# Designing an antibody Fv against a DUF1735 domain-containing protein from Alistipes

Target sequence (residues unprefixed): MRTIVTFFSVLLLACGAASCQKADSERPWGSAVIYMPQAGYTPYAVPNGGTAQQSNKNYRIDTQAGKVHIFLGIYRAGLAELQAYTVSVSVGSTPLDGTVLLPGRAYTLPSSVSCPDGKRDATFFLTVDIAYLKANADKDFSLPVTISDPTRYALNDKLTTTQVRIDTSELLSKEGL

Starting Fv (heavy chain H:, light chain L:, each numbered sequentially): VH: QVQLVQSGAEVKKPGSSVKVSCKASGGSISNYAVSWVRQAPGQGLEWMGWIIPIYGIPNYAQKFQGRVIITADESSNTAYMELNSLKSEDTAVYYCAKDLNPIYETIGGQHDVILDIWGQGTMVTVSS VL: DIVLTQTPLSLPVSLGDQASISCRSSQSVVDLNENDLLHWYLQKPGQSPKLLIYKASNRASGVPDRFSGSGSGTDFTLKISRVEAEDLGVYFCSQDTGEGDATFGAGTKLELK

The predicted pose of the binder on its target:
């Protein structure tokens, strides 16, 4: 217990003593932050609103498994050495206005995501049961997905939660389901 | 249509640093990744890193990590690249370039590097 | 990092010829949406690179239809159906899969015989 606190205290002091005085990014020297690329969306829509190219869908239909795989990610930015890290994944309980909270029985989501040594990013999935969506086509759903407790580095506090919105009838129609 | 205009050529001594600016006009770059790419004389292209100006978070190619600082100023619609501890092998043309797709098209953890609009380039010469 | 190998390194042509340039990646460049994350640029003498083709086969805005891209997985080709003088320069392929850093091929110089 005391070793963990002492270790963090020593790291902060050492970094502070040797750090560059420049505030060109206004971030701590040598820091690295983990964020969700999708957290910048308001909301992260499924289906997405159709860019001109349609090259970057937010999801993939898996007809063999009967699932929708909604793409989520973690990314580590900054100057620090590329070492492996793991984050915890959790969900919130407050749906977006005009939607129902996606119930736990309708989806799977990992409880943690790891990024290996030498990589900046990892992709993970909110996987939703197509049969459930078909049975509930009169409802739209949402789910807040949050990352926390990184084993290494810090979080970008502004980019830790992705608000997933599923426009159910629109998705089923667009994908011929 | 967005246009990128870079600062002028620089001649530097070894051990010094250089800061190159990249000003956008005709549209905002805030929601796009802006990359820096260099090209030594007679050589190919090397990706150095990028920044998403609205997040203010840079990412660096492993080769340049620790020597490059990439920043952006949303209010002036300008990105910057600073390269420190210059060596003669850093003599190159340095380009900024805007990604084709906005950040709202990121797939999982992946980031696009599809460079749609390029600045004119900035020659940096490092000589003793 | 993914290595991109371009062939040939130099391609002498006459105007009006068809030209074909190859790019081979050291591993698959396919993303989660089944796109091939391979792109083509042209750098004319004294100019910045310009995007020609993205995601293997999509022409960038304003690129003439005599340019076409094809291939999948690890093997990709850029074709010019009828070379014009404005097409001369160095062609680069690139990848952005996120397996390491984004990389470019060494380039193919398209030049007159």
């Amino acid at each position: 217990m005391r070793t963990i606190v002492t270790f963090f205290s020593v790291l902060l002091l050492a970094c502070g003593a040797a750090s560059c005085q420049k505030a060109d990014s206004e971030r701590p020297w040598g820091s690295a932050v983990i964020y969700m690329p999708q957290a910048g969306y308001t909301p992260y829509a499924v289906p997405n609103g159709g860019t001109a190219q349609q090259s970057n869908k937010n999801y993939r239909i898996d007809t063999q498994a009967g699932k929708v795989h909604i793409f989520l990610g973690i990314y580590r930015a900054g100057l620090a050495e590329l070492q492996a890290y793991t984050v915890s994944v959790s969900v919130g309980s407050t749906p977006l206005d005009g939607t129902v909270l996606l119930p736990g029985r309708a989806y799977t989501l990992p409880s943690s995501v790891s990024c290996p040594d030498g990589k900046r990013d990892a992709t993970f999935f909110l996987t939703v049961d197509i049969a459930y969506l078909k049975a509930n086509a009169d409802k739209d759903f949402s789910l807040p997905v949050t990352i926390s407790d990184p084993t290494r580095y810090a979080l970008n506090d502004k980019l830790t939660t992705t608000q997933v919105r599923i426009d159910t009838s629109e998705l089923l129609s667009k994908e011929g389901l | 249509q967005v246009q990128l205009v870079q600062s002028g050529a620089e001649v530097k001594k070894p051990g010094s640093s250089v800061k190159v600016s990249c000003k956008a006009s005709g549209g905002s770059i805030s929601n796009y990744a802006v990359s820096w790419v260099r090209q030594a004389p007679g050589q190919g292209l090397e990706w150095m890193g990028w920044i998403i100006p609205i997040y203010g978070i840079p990412n660096y190619a492993q080769k340049f990590q620790g020597r490059v600082i990439i920043t952006a100023d949303e209010s002036s619609n300008t990105a910057y690249m600073e390269l420190n501890s210059l060596k003669s092998e850093d003599t190159a043309v340095y380009y900024c370039a805007k990604d084709l797709n906005p950040i709202y098209e990121t797939i999982g953890g992946q980031h696009d590097v599809i460079l749609d609009i390029w600045g004119q380039g900035t020659m940096v010469t490092v000589s003793s | 990092d993914i290595v991109l190998t371009q062939t040939p390194l130099s391609l002498p042509v006459s105007l009006g010829d068809q030209a074909s340039i190859s790019c081979r990646s050291s591993q698959s460049v396919v993303d989660l949406n089944e796109n091939d994350l391979l792109h083509w640029y042209l750098q004319k003498p004294g100019q910045s690179p310009k995007l020609l083709i993205y995601k293997a086969s999509n022409r960038a805005s304003g690129v003439p239809d005599r340019f076409s891209g094809s291939g999948s997985g690890t093997d990709f080709t850029l074709k010019i159906s009828r070379v014009e003088a404005e097409d001369l320069g160095v062609y680069f392929c690139s990848q952005d899969t996120g397996e390491g850093d984004a990389t470019f091929g060494a380039g193919t110089k398209l030049e007159l015989k």

Nothing was measured in a laboratory: every structure and outcome here is a computer prediction.

## 1. Mutant H:P58A

H:Pro58, in CDR-H2, formed a backbone-to-backbone hydrogen bond with the target's Gly78. With alanine, the modelled interaction got stronger, and the mutation was carried forward. The bond remained, while H:Gln65 lost one to Leu79. The contacts do not explain the gain, though removing proline's ring may have relaxed the backbone.

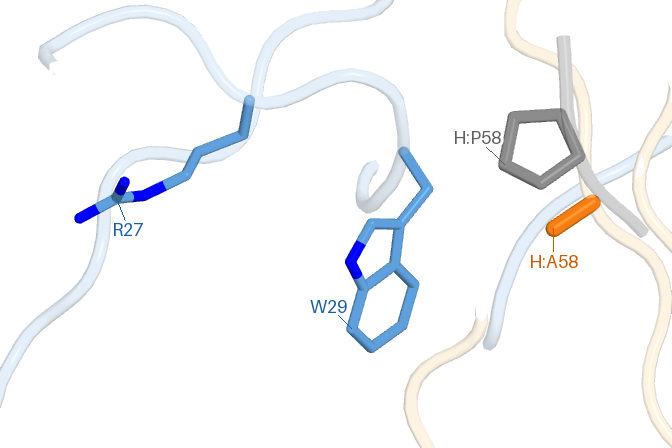
H:P58A near Arg27 and Trp29, with the old side chain gray, the new one orange and target residues blue. These views use one predicted model apiece and draw its polar contacts as dashes; the discussion ignores those that don't recur across predictions.

## 2. Mutant H:I107P

H:Ile107, in CDR-H3, rested against Asn56 and Phe71. Predicted affinity was far lower with proline. The pose shifted, position 107 kept Asn56 but lost Phe71, and H:Thr106 and H:Gly109 lost their contacts with Pro37 and Thr123. Proline probably both removed hydrophobic packing and distorted the loop.

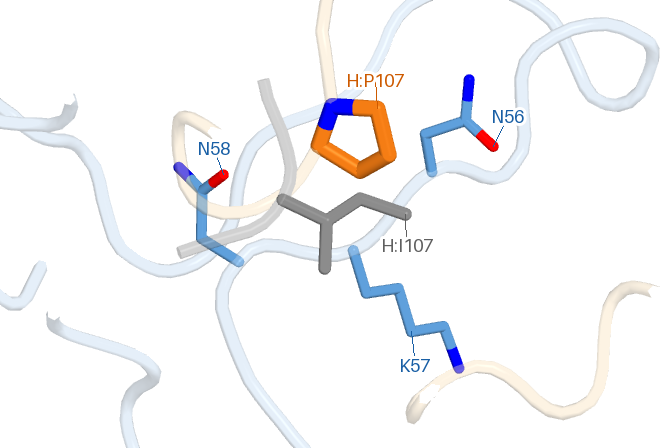
H:I107P with Asn56, Lys57 and Asn58, the old binder overlaid on the new pose.

## 3. Mutant H:E105Q

H:Glu105, in CDR-H3, hydrogen-bonded to Tyr41 and Asn56 through its backbone. The mutation was predicted to be neutral and was not kept. Glutamine made the same bonds, suggesting that the negative charge contributed little.

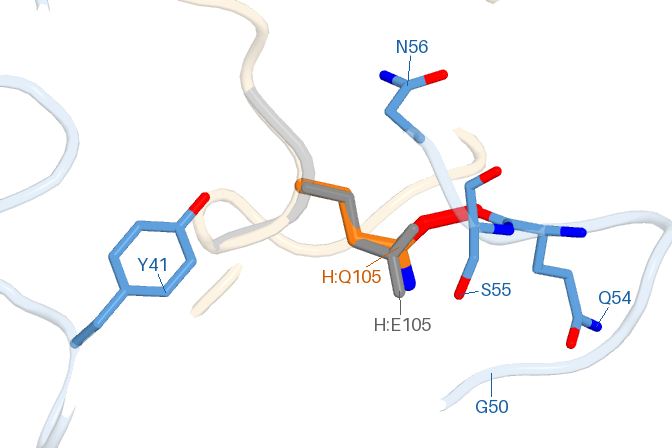
H:E105Q with Tyr41, Gln54, Ser55 and Asn56.

## 4. Mutant H:G56V

H:Gly56, in CDR-H2, only grazed Trp29. Valine was predicted to be harmless but no improvement, so glycine stayed. The new side chain lay against Trp29, and the L:Leu32 backbone gained a bond to Arg60. There was apparently room here, but little reward for filling it.

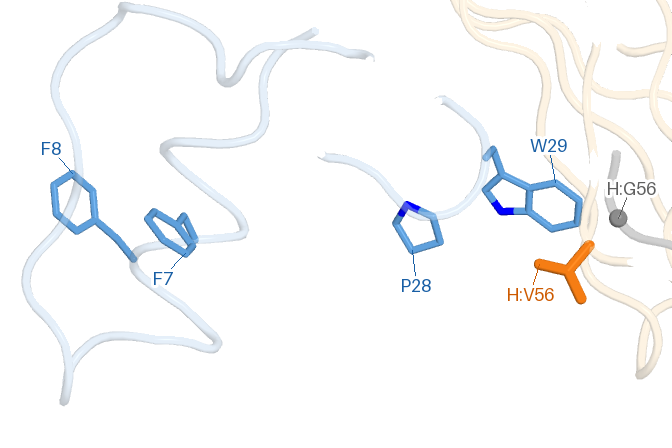
H:G56V with Phe7, Phe8, Pro28 and Trp29.

## 5. Mutant H:G109M

The backbone of H:Gly109, in CDR-H3, hydrogen-bonded to Thr123 on a target strand. This mutant was predicted to bind much more weakly. Methionine packed against Phe71 and Thr123, but the hydrogen bond disappeared and the pose moved, costing CDR-H2 contacts with Tyr35 and Ala77. A bulky side chain probably kept the backbone from approaching the strand.

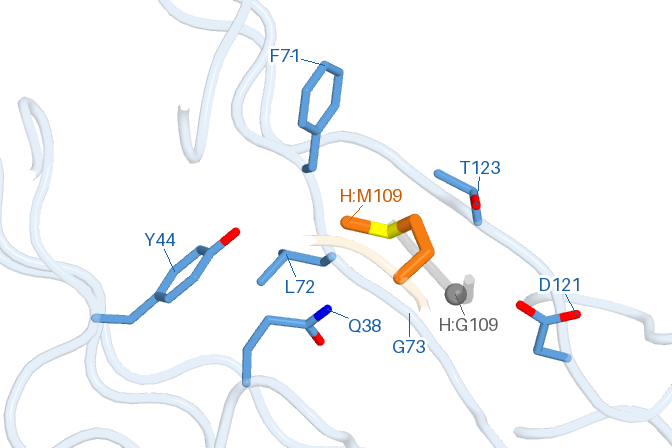
H:G109M with Gln38, Phe71, Asp121 and Thr123.

## 6. Mutant H:N31K

H:Asn31, in CDR-H1, had no consistent contact with the target. Lysine was predicted to be beneficial, and this became the best design so far. It made no steady contact either. Elsewhere, H:Gln62 gained packing on Leu82 and H:Ile57 lost it on Ala77, so the benefit seems indirect and its cause is unclear.

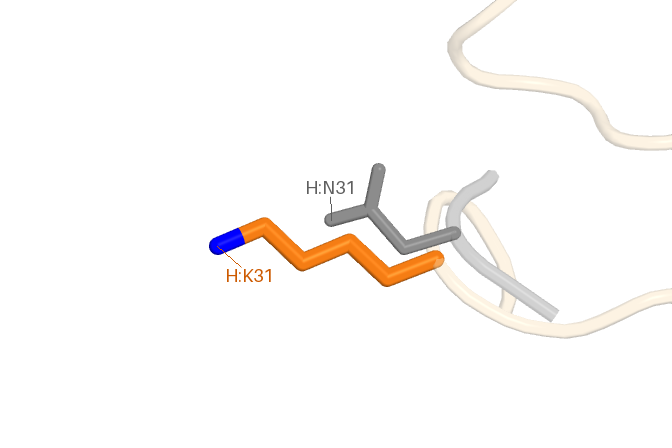
H:N31K, with no target residue close enough to be drawn.

## 7. Mutant H:E105R

In the best design so far, H:Glu105 touched Ala52 and bonded to Tyr41 through its backbone. Arginine weakened the modelled interaction and was dropped. It lay against Asn56 without the Tyr41 bond, while H:Ile107 lost Asn56 and L:Asp101 lost its salt bridge to Arg120. The long, positive side chain may have crowded its neighbor off Asn56.

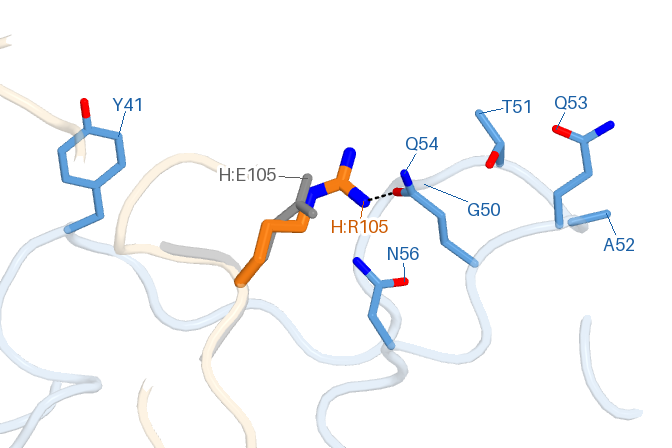
H:E105R with Tyr41, Ala52, Gln54 and Asn56.

## 8. Mutant H:E105Q

Glutamine was tried again, now alongside H:Lys31, replacing the glutamate that contacted Tyr41 and Ala52. Predicted affinity was about the same, and glutamate stayed. Glutamine made backbone bonds to Tyr41 and Asn56, and its side chain bonded to the Gln53 backbone. Preserving the Tyr41 bond seemed to matter more than preserving the charge.

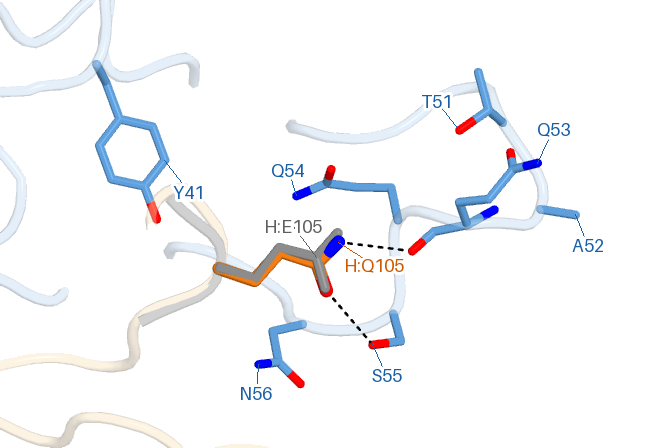
H:E105Q with Tyr41, Ala52, Gln53 and Asn56.

## 9. Mutant H:G108Y

H:Gly108, in CDR-H3, made a backbone hydrogen bond to Gln38. Tyrosine was predicted to be highly deleterious. It kept that bond and added packing on Phe71, but the pose shifted and the contacts with Pro37, Ala52 and Leu82 made by H:Thr106, H:Glu105 and H:Gln62 were lost. The ring probably needed more space than the original fit allowed.

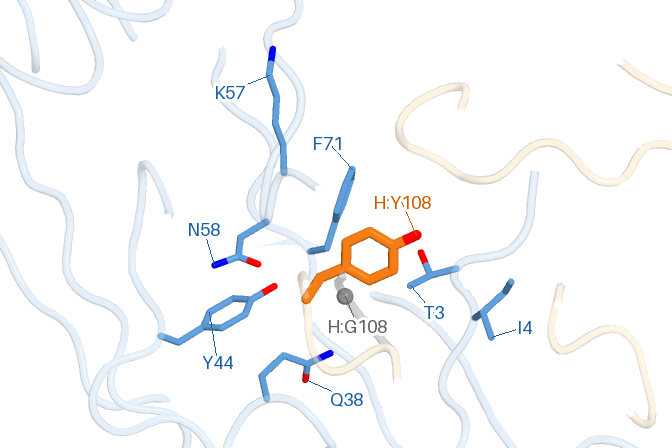
H:G108Y with Gln38, Tyr44 and Phe71, the old binder overlaid on the new pose.

## 10. Mutant H:G109L

Leucine replaced H:Gly109, the backbone partner of Thr123. The modelled interaction got much weaker. Leucine settled against Pro37 and Tyr41, the Thr123 bond broke, and H:Thr106 lost its packing on Pro37 and a bond to Gln38. As with methionine, new hydrophobic contact apparently could not replace glycine's close fit.

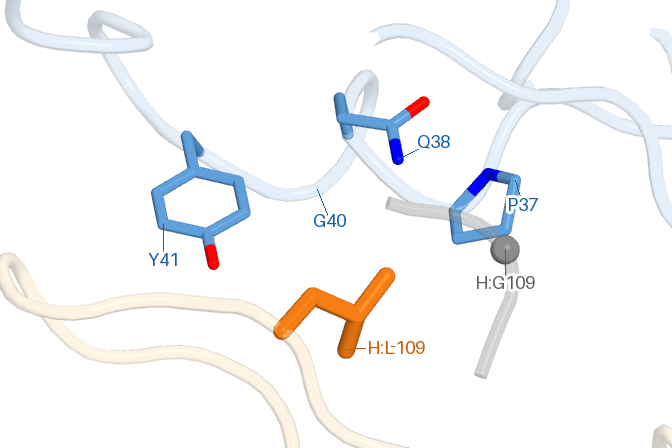
H:G109L with Pro37, Gln38 and Tyr41, the old binder overlaid on the new pose.

## 11. Mutant H:Y104E

H:Tyr104, in CDR-H3, packed against the target's Tyr41 and bonded to it through the backbone. The mutant was predicted to bind more tightly and became the best design so far. Glutamate kept both interactions, so the aromatic ring was dispensable. No salt bridge appeared, and a preference for negative charge here is only an inference.

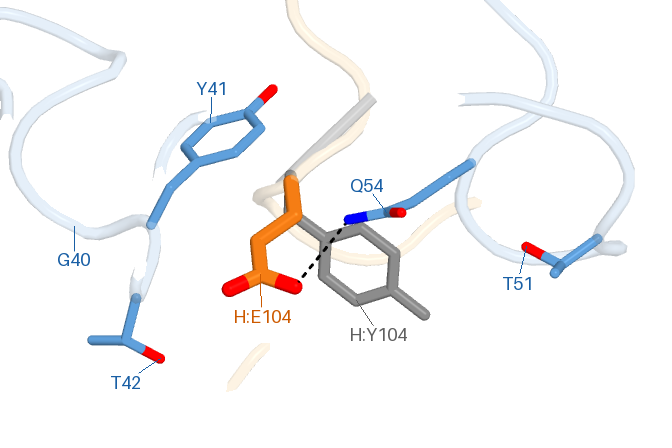
H:Y104E with Gly40, Tyr41, Thr42 and Gln54.

## 12. Mutant H:T106I

H:Thr106, in CDR-H3, sat against Pro37 and bonded to Gln38 and Tyr41 through its hydroxyl, with a further backbone bond to Tyr41. Isoleucine was predicted to be neutral and was not adopted. It retained Pro37 but traded those bonds for a backbone bond to Gln38. New contacts, including one from the H:Ile103 backbone to Tyr41, may have compensated.

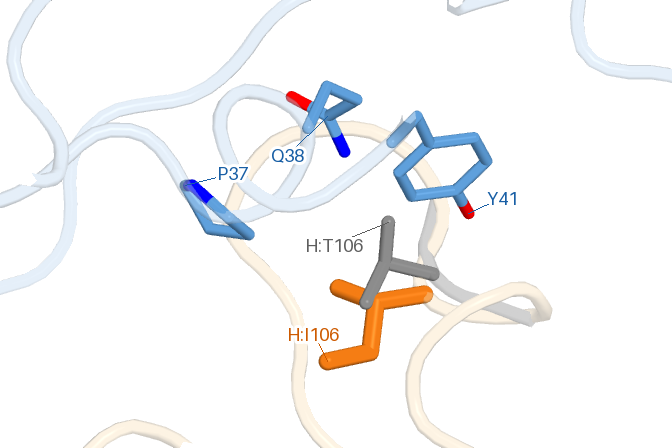
H:T106I with Pro37, Gln38 and Tyr41.

## 13. Mutant L:N35G

L:Asn35, in CDR-L1, hydrogen-bonded to the target's Asn56. Glycine was predicted to be very harmful. The mutant's pose was too uncertain to read contacts from. Losing the amide and loosening the loop are both plausible causes.

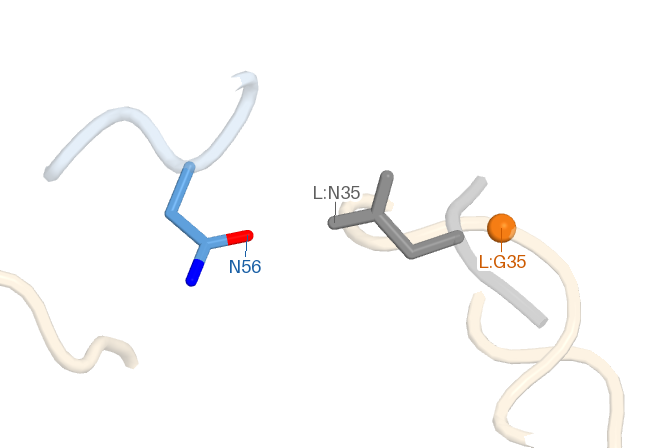
L:N35G with Asn56.

## 14. Mutant H:H111N

H:His111, in CDR-H3, hydrogen-bonded to Tyr35 and packed against Tyr35, Pro37 and Tyr75. With asparagine, predicted affinity was far lower. The smaller side chain only brushed Tyr35. This cluster of rings probably needs histidine's reach and flat surface as well as its polarity.

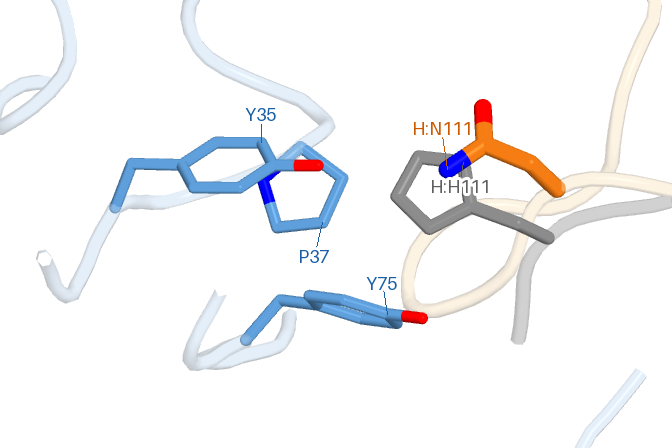
H:H111N with Tyr35, Pro37 and Tyr75.

## 15. Mutant H:E105T

H:Glu105 now bonded to Tyr41 through its backbone and to Asn56 through both backbone and side chain. Threonine left the modelled interaction essentially unchanged and was not kept. It gave up the Asn56 bonds, touched Gln54 and preserved the Tyr41 bond, which every tolerated residue at this position shared.

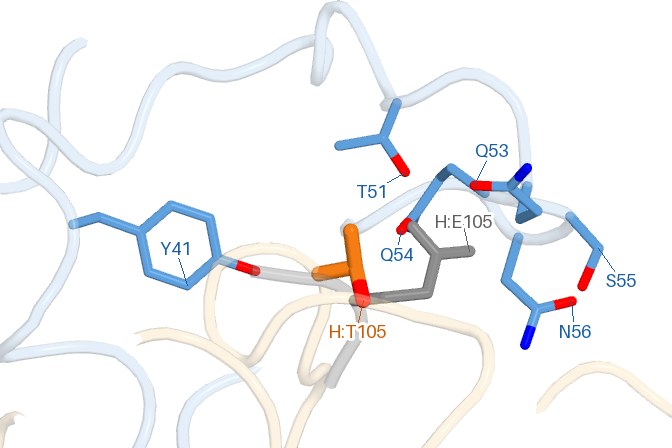
H:E105T with Tyr41, Gln54 and Asn56.

## 16. Mutant H:A58P

This mutation restored proline in place of H:Ala58, whose backbone bonded to Gly78. The mutant was predicted to bind more weakly, so alanine stayed. The Gly78 bond survived, but H:Thr106 lost its side-chain bonds and L:Leu32 lost Phe125. Alanine was thus favored in two backgrounds, perhaps for its greater backbone freedom.

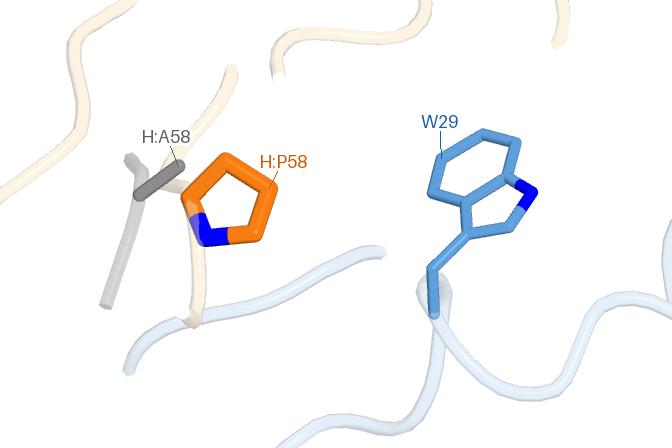
H:A58P near Trp29.

## 17. Mutant H:E104R

H:Glu104 packed against Tyr41 and made a backbone bond to it. Arginine was predicted to be strongly deleterious. It kept both contacts, although H:Thr106 lost a bond to Gln38 and L:Leu32 lost Phe125. The ranking of glutamate over tyrosine over arginine suggests an effect of charge or size that the direct contacts do not reveal.

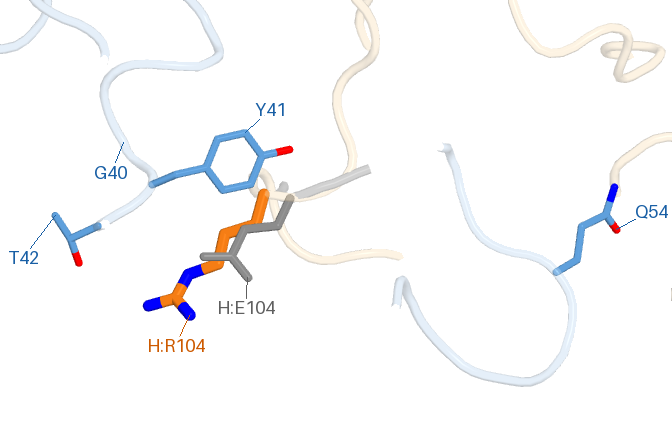
H:E104R with Gly40, Tyr41, Thr42 and Gln54.

## The best design and what the target wants

The best design overall was mutant 11, carrying H:N31K/P58A/Y104E. It had a confidently modelled interface and was predicted to bind much more tightly than the starting Fv.

Final sequence: VH: QVQLVQSGAEVKKPGSSVKVSCKASGGSISKYAVSWVRQAPGQGLEWMGWIIPIYGIANYAQKFQGRVIITADESSNTAYMELNSLKSEDTAVYYCAKDLNPIEETIGGQHDVILDIWGQGTMVTVSS VL: DIVLTQTPLSLPVSLGDQASISCRSSQSVVDLNENDLLHWYLQKPGQSPKLLIYKASNRASGVPDRFSGSGSGTDFTLKISRVEAEDLGVYFCSQDTGEGDATFGAGTKLELK

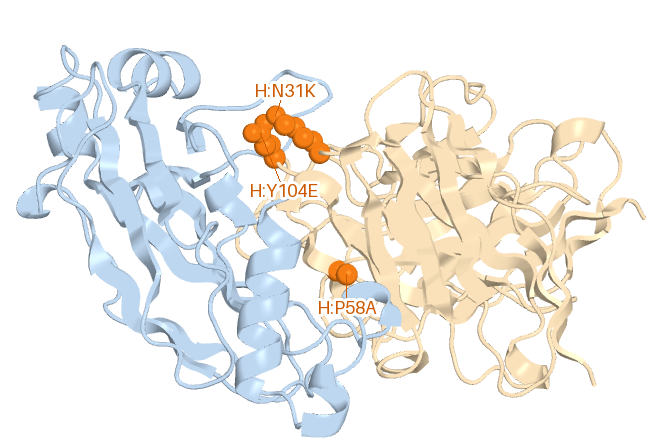
The whole final complex, with the target pale blue, the binder pale orange and the side chains that differ from the start as orange spheres.

The predictions favor a CDR-H3 that lies close to the target and bonds through its backbone to Tyr41, Gln38 and Thr123. That fit was best served by H:Gly108 and H:Gly109, by hydrophobic H:Ile107 against Phe71, and by the ring of H:His111 among Tyr35, Pro37 and Tyr75. Glutamate was preferred at H:104. H:105 accepted glutamate, glutamine or threonine, and H:106 either of two beta-branched residues, threonine or isoleucine.

Outside that loop, the predictions favor the amide of L:Asn35 beside Asn56, alanine at H:58 and, for unclear reasons, lysine at H:31. H:Trp50 and H:Asn59 against Tyr75, and salt bridges from L:Glu99 to Lys119 and L:Asp101 to Arg120, also supported the modelled interface but were never mutated.

The predictions argue against bulk at H:108 or H:109, proline at H:58 or H:107, arginine at H:104 or H:105, and smaller residues at H:111 or L:35. Added packing did not pay when it disturbed the fit of CDR-H3.